Researcher: The target is a phosphate transport regulator from unclassified Elusimicrobiota: MAFNFMPKEEKFFDFLTQQALNLTRAAEYFKAAVKDGVLDEAEVKKMRDLEHEGDTLAHEITDMLNRTFITPIDREDIYALANSLDDVLDLLNAMANRIKLYKIKPNDEYFAQFIDLLDQSAASLAKAVEHLHDTKRARRVLDHCIEVNRLENLGDAVREKAISHLFENEKDPMAVIKWKEIYETAEGALDKCEHVAKLIESILVKHG

The starting nanobody is: EVQLVESGGGLVQAGGSLRLSCVASGIISKTAALAWYRQPPGNERDWVATIYLGLTDYADSVKGRFTVSRDNAKNTLYLQMNSLEPEDTATYYCWDTKNDIWGQGTLVTVSS

In silico complex, binder last:
Amino acid sequence: MAFNFMPKEEKFFDFLTQQALNLTRAAEYFKAAVKDGVLDEAEVKKMRDLEHEGDTLAHEITDMLNRTFITPIDREDIYALANSLDDVLDLLNAMANRIKLYKIKPNDEYFAQFIDLLDQSAASLAKAVEHLHDTKRARRVLDHCIEVNRLENLGDAVREKAISHLFENEKDPMAVIKWKEIYETAEGALDKCEHVAKLIESILVKHG
Amino acid sequence: EVQLVESGGGLVQAGGSLRLSCVASGIISKTAALAWYRQPPGNERDWVATIYLGLTDYADSVKGRFTVSRDNAKNTLYLQMNSLEPEDTATYYCWDTKNDIWGQGTLVTVSS
């Protein structure tokens, strides 16, 4: 059982990597569902299942922190990183639930752009987390963190265009309220990705 | 298998202009966010510009002087660099961040 004799230091990074990879799976799945233009009961259930998997990984990290006296990086940083990764996944799940609840077709141009940016942000975060333990790859980790920040800035621009277009062109005030909330949640998820990237950058400075 | 190839670098006097190209040799997503980075001699790589579906963002040091653009039909990313300064001397790279693919770079030297 090769997994069972991994050093505790490697186990923390392994769980964080699994968390980040689970986030990439959730983002890819959600992007595909949005492309199909339908997000019904089956898709929402799949998103919830992926959210539960992420939640389980976050709890595994917390349990291991409670049992471990010496950690490879600051305990507060491990906890913050685990929780922040889980928060991104929670926001993805919240968007899926809101689209279903509001009975909205997820075929909106701006929403697709947000989800596409989130997919790319999740991929970069996974690359950063995957290499976090390896000081020889610190430059790659930083490059990905910088990219996540840039994708969030692009998300701000998409949000401005989306809100402007929505208020100018949507005549149903109830649709305006629903889409405004969805756009804000989507941009909020990109903000959280940037927050995760900043945590990773801080860890590199402390640990390097 | 995608590869990125930068071109258009060279020697230019301060105040001059250059246009860099980055050609992809495979198929990349038309909606992928693509970026320009640069590495000044003896220094770390710095972000320069990103483009996504016509939306652009720039490092403060290049705003108003550099313009990034993309031609999806030619599978090419461009960087128009105007009002070049000696501080812009660097090897310029393009990056497809989702696939984690970097080009080999093209050298830009700005003489005073």

Where do they meet?

Modeller: On the target's helices. Numbering runs sequentially along each chain, without an antibody scheme. CDR1 and CDR2 meet target Asp116, CDR2 extends to target Arg150 and Lys161, CDR3 covers target His144 and Glu147, and the framework forms salt bridges with target Arg139 and Asp143. However plausible, all structures and binding effects here are computed, not measured.

Researcher: What do L55K and D57E in CDR2 do?

Modeller: The design scores below its parent, the best sequence so far. Binder Leu55 originally rests against target Ala157, Val158 and Lys161, while binder Asp57 pairs with target Arg150. The new lysine may repel Lys161, but no reliable pose emerges to check this.

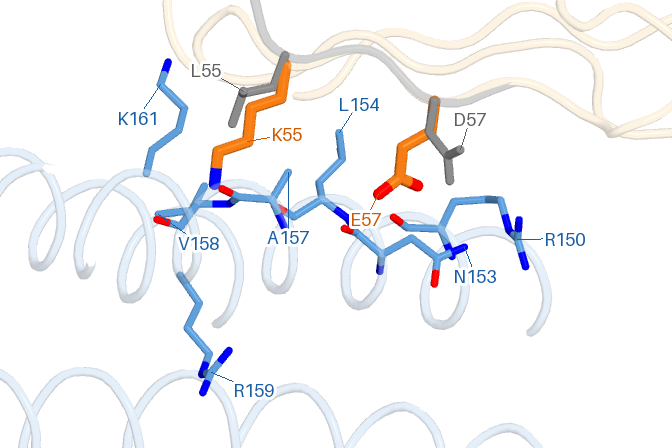
L55K and D57E on the parent's pose, with old side chains gray, new ones orange, and target residues, including Arg150 and Lys161, blue. The close-ups each come from a single predicted structure, whose polar contacts are dashed; the text follows the consensus of the predictions, so the two can differ.

Researcher: And T31N in CDR1 with Y52I in CDR2?

Modeller: Computed binding is about unchanged, so the parent stays. Both positions lose hydrogen bonds to target Asp116 but still touch it, and the isoleucine also meets target Leu117 and Gln120. Packing may compensate for the lost bonds.

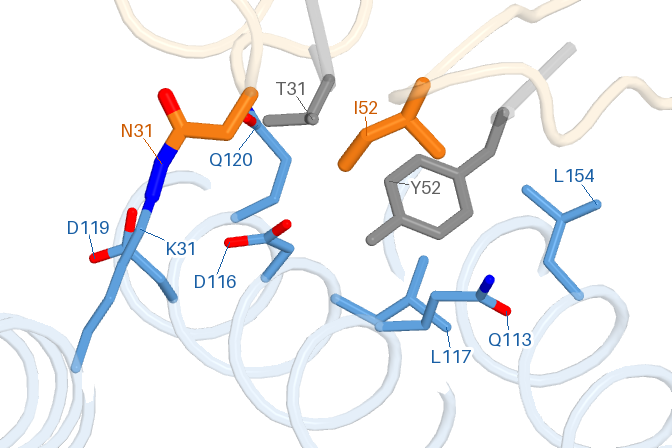
T31N and Y52I near target Asp116, Leu117 and Gln120.

Researcher: What about A33L in CDR1 with Y52N?

Modeller: That design is predicted to bind far more weakly, and its placement is uncertain. Binder Ala33's backbone hydrogen-bonds to target Gln120 in the parent, so leucine may crowd a close approach. Asparagine also lacks tyrosine's broad packing surface.

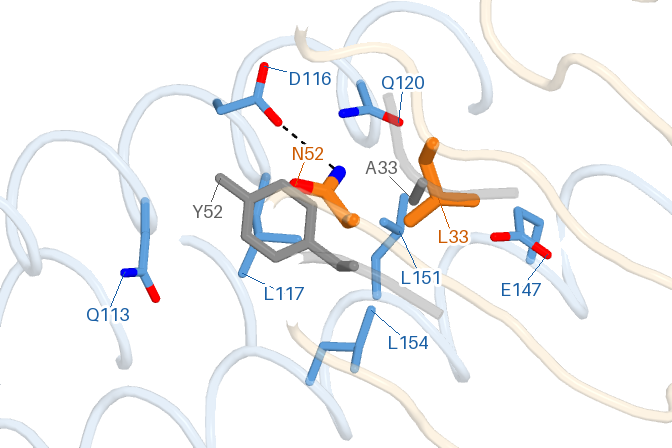
A33L and Y52N near target Asp116, Leu117 and Gln120.

Researcher: A32M alone, in CDR1?

Modeller: Computed binding goes down sharply. Binder Ala32 only grazes target Gln120. A long methionine might distort the loop, though there is no dependable pose to show it.

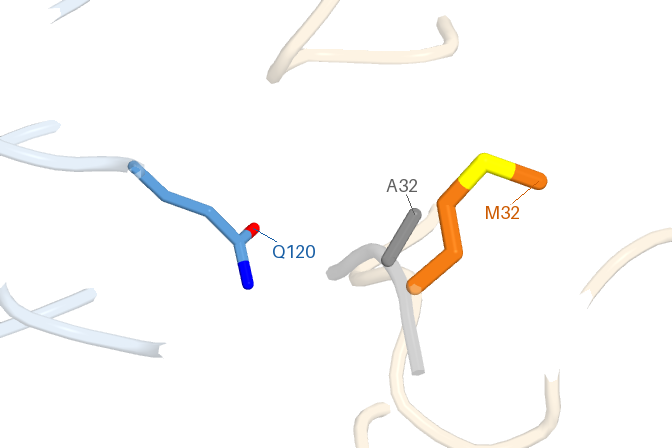
A32M beside target Gln120.

Researcher: How does T31I with A33L fare?

Modeller: It scores far below the parent, with no trustworthy pose. Isoleucine lacks the hydroxyl that binder Thr31 offers target Asp116. Both designs containing A33L drop steeply, which makes it suspect without isolating it.

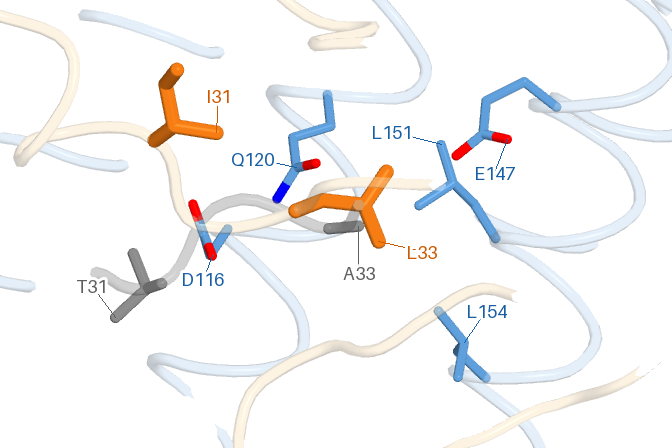
T31I and A33L near target Asp116 and Gln120.

Researcher: And K30S in CDR1 with T97L in CDR3?

Modeller: This design is predicted to bind far more tightly and becomes the parent. Binder Thr97 lies against target Glu147; leucine keeps that contact and reaches target Leu151. Framework Tyr37 and Trp47 also gain hydrogen bonds to Glu147. Binder position 30 has no stable contact either way, so added hydrophobic packing is a plausible explanation, although the mutations aren't separated.

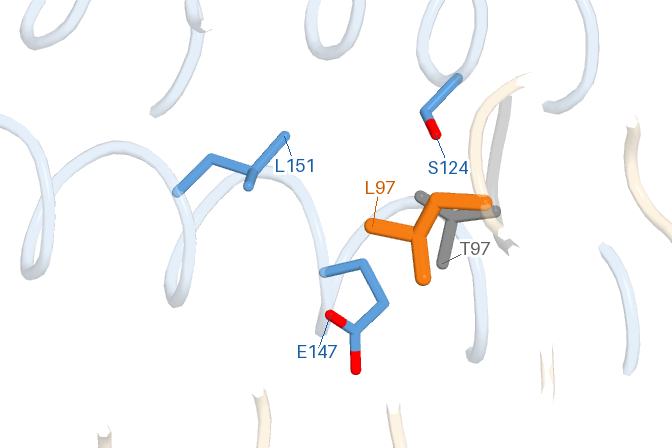
T97L beside target Glu147 and Leu151.

Researcher: What happens with T50R and T56D in CDR2?

Modeller: Computed binding goes down steeply, and the pose is unresolved. Binder Thr50 hydrogen-bonds to target Glu147 and touches target Arg150, where arginine could bring crowding and repulsion. Binder Thr56 brushes target Leu154, an unpromising neighbour for a charge.

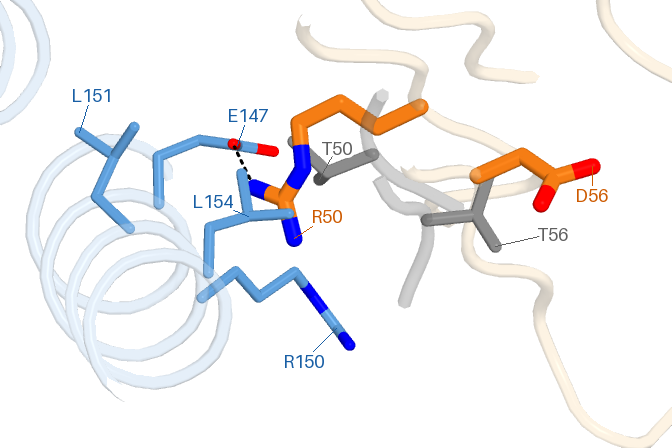
T50R and T56D near target Glu147, Arg150 and Leu154.

Researcher: T50Q with K98R in CDR3?

Modeller: The pair scores far below the parent and cannot be placed reliably. Binder Lys98 forms a salt bridge with target Asp119, close to target Lys31. Arginine keeps the charge, so the greater bulk of either replacement may be responsible.

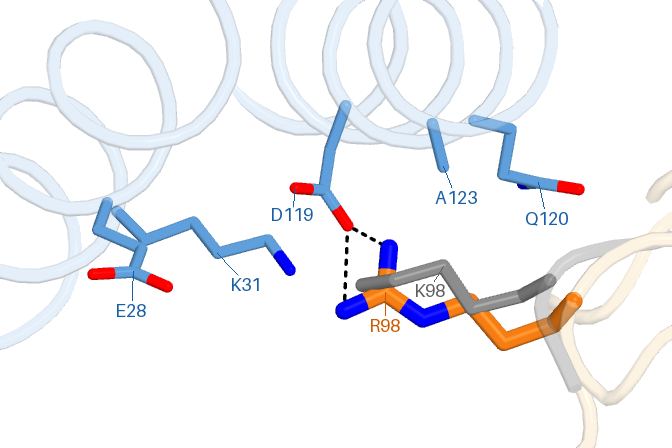
K98R near target Lys31, Asp119 and Gln120.

Researcher: What if K98R accompanies Y52R?

Modeller: Again the design is predicted to bind far more weakly, without a clear pose. It removes the ring lying across target Gln113, Asp116 and Leu117, but either arginine could cause the drop.

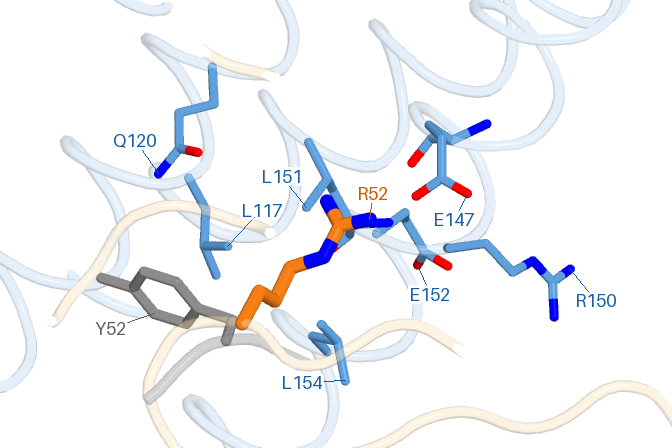
Y52R on the parent's pose, near target Leu117, Gln120 and Glu147.

Researcher: And T50L with Y52I?

Modeller: Computed binding goes down. Leucine cannot keep threonine's hydrogen bond to target Glu147 and makes only glancing contacts. The isoleucine packs, but CDR1 loses its hydrogen bonds to target Asp116 and Gln120. Since Y52I is tolerated alongside T31N, suspicion leans toward T50L.

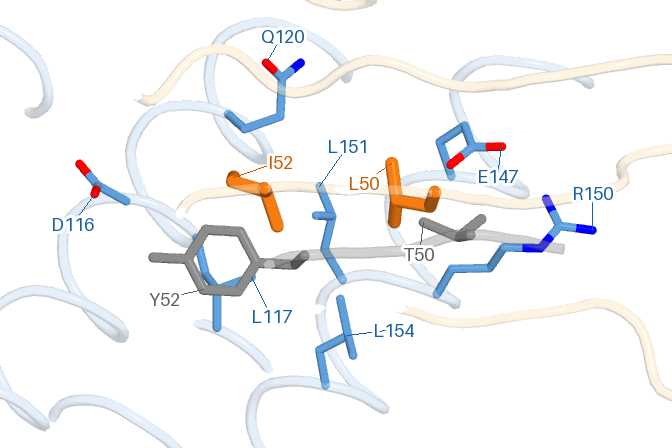
T50L and Y52I near target Leu117, Glu147 and Leu151.

Researcher: What does A32S do?

Modeller: It scores about level with the parent and isn't kept. Serine skims target Gln120 as alanine does. Together with the methionine result, this suggests the position needs a small residue.

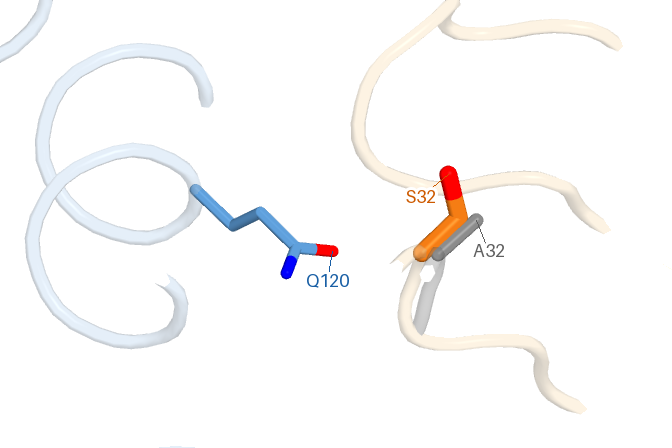
A32S beside target Gln120.

Researcher: And A32S with G54S in CDR2?

Modeller: That scores above the parent, and both mutations carry forward. Because A32S alone is neutral, G54S appears to make the difference in this background. Binder Ser54 lightly touches target Lys161, where glycine has no lasting contact, while binder Thr31 loses its bond to target Asp116. These contacts hardly explain the gain; serine might restrain the loop.

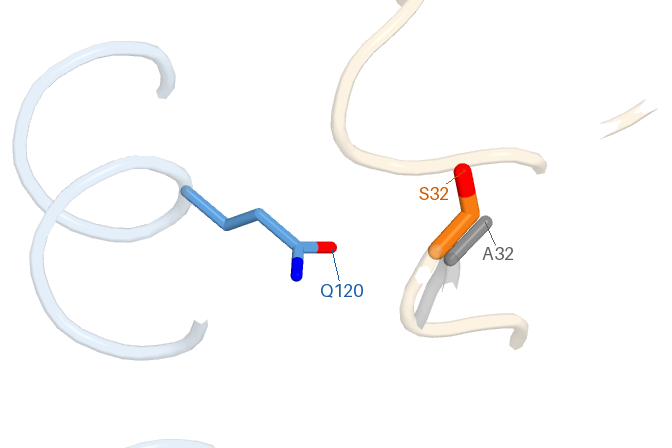
A32S next to target Gln120.

Researcher: How about T31S with T50N?

Modeller: The design is predicted to bind more weakly. Binder Ser31 retains the backbone hydrogen bond to target Gln120, and binder Asn50 keeps the bond to target Glu147 while adding contact with target Arg150. The contacts leave this loss unexplained.

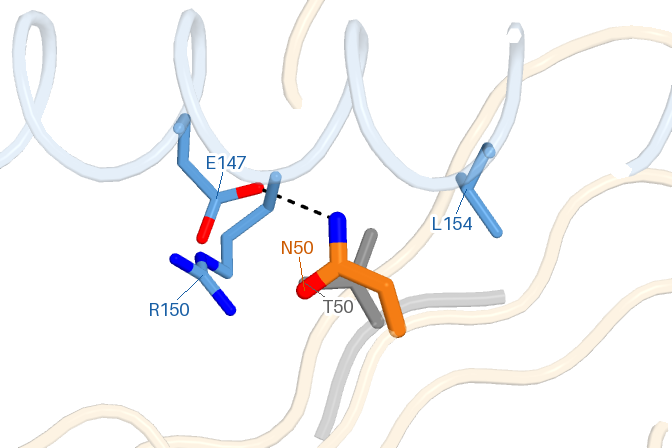
T50N near target Glu147 and Arg150.

Researcher: Y52T with D57E?

Modeller: Computed binding goes down a long way. Threonine keeps only target Leu117 among tyrosine's partners. Glutamate, despite matching aspartate's charge, loses the salt bridge to target Arg150 and the hydrogen bond to target Asn153. Side-chain reach may matter at both positions.

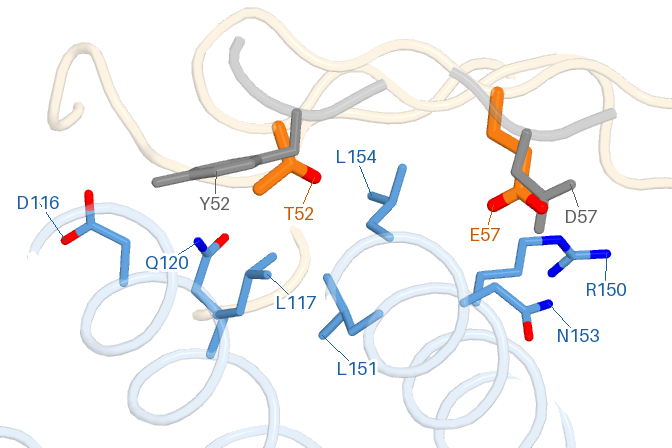
Y52T and D57E near target Leu117, Arg150 and Asn153.

Researcher: And Y52N with D100N in CDR3?

Modeller: It scores far below the parent and adopts a different pose. Binder Asp100's salt bridge to target Arg140 and hydrogen bond to target His144 disappear, while binder Asn52 moves to target Lys198 and Glu201. Removing a ring and a charge together may unseat the original arrangement.

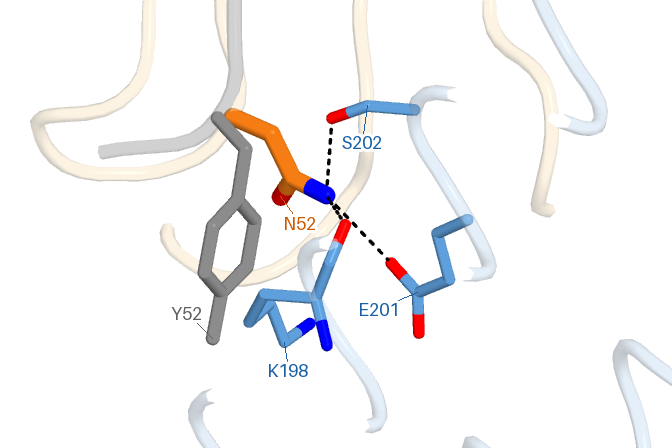
Y52N near target Lys198 and Glu201, with the parent laid onto the new pose.

Researcher: What about Y52R with L97I?

Modeller: This one is predicted to bind more weakly, with a shifted pose. Arginine leaves tyrosine's partners and forms a salt bridge with target Glu147, but binder Tyr37's bond there disappears, as do CDR1's backbone bonds to target Gln120. Isoleucine also misses target Leu151. The new bridge apparently cannot offset these losses.

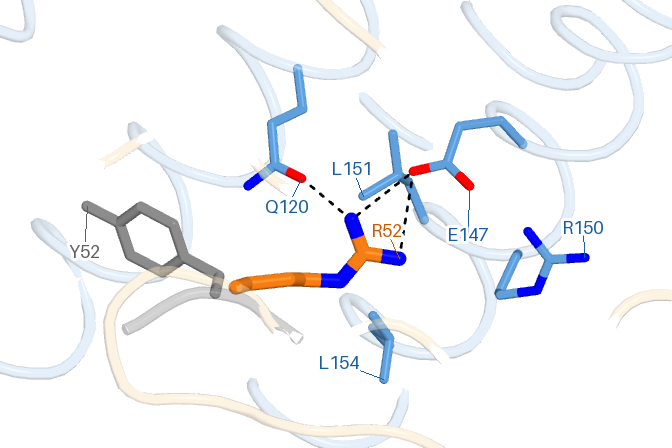
Y52R near target Gln120, Glu147 and Leu154, with the parent laid onto the new pose.

Researcher: And N99S in CDR3?

Modeller: Computed binding goes up, and the mutation is kept. Neither residue consistently touches the target, so the effect is probably indirect. Binder Lys98 switches its salt bridge from target Asp119 to target Asp116, and binder Thr31 regains its hydrogen bond there.

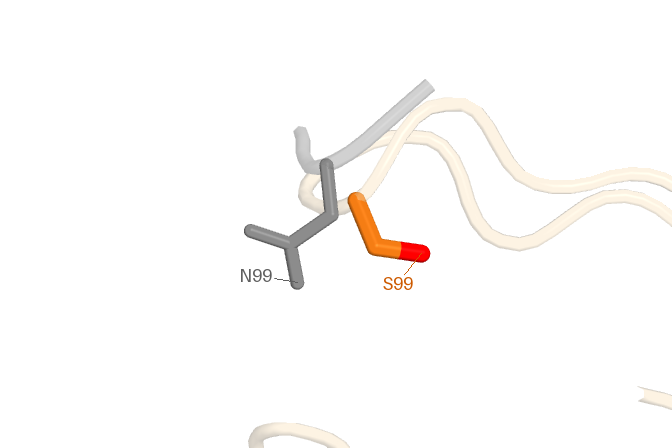
N99S, with no target residue close enough to draw.

Researcher: Which design is best overall?

Modeller: The one carrying K30S, A32S, G54S, T97L and N99S, predicted to bind far more tightly than the start: EVQLVESGGGLVQAGGSLRLSCVASGIISSTSALAWYRQPPGNERDWVATIYLSLTDYADSVKGRFTVSRDNAKNTLYLQMNSLEPEDTATYYCWDLKSDIWGQGTLVTVSS

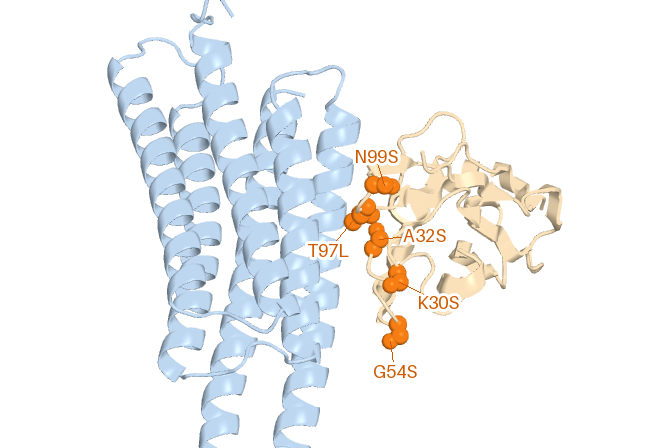
The final complex, with the target pale blue, the binder pale orange and mutated side chains as orange spheres.

Researcher: So what does this target want from a binder?

Modeller: The predictions favor hydrophobic packing among well-placed polar groups. Binder Leu97 reaches target Leu151, binder Leu55 covers target Ala157, and binder Trp47 and Trp95 lie along the helix bearing target Glu147. That glutamate accepts hydrogen bonds from binder Tyr37, Trp47 and Thr50. Binder Thr31, Tyr52 and Lys98 converge on target Asp116, while binder Glu44, Asp57 and Asp100 pair with target arginines.

On the binder, they favor small residues at 32 and probably 33, serine at 54 and 99, and a substantial packing side chain at 52, with isoleucine tolerated in one pairing. They disfavor replacing Thr50, putting short polar residues or arginine at 52, and even charge-preserving swaps at 57 and 98, although those cautions all rest on paired mutations.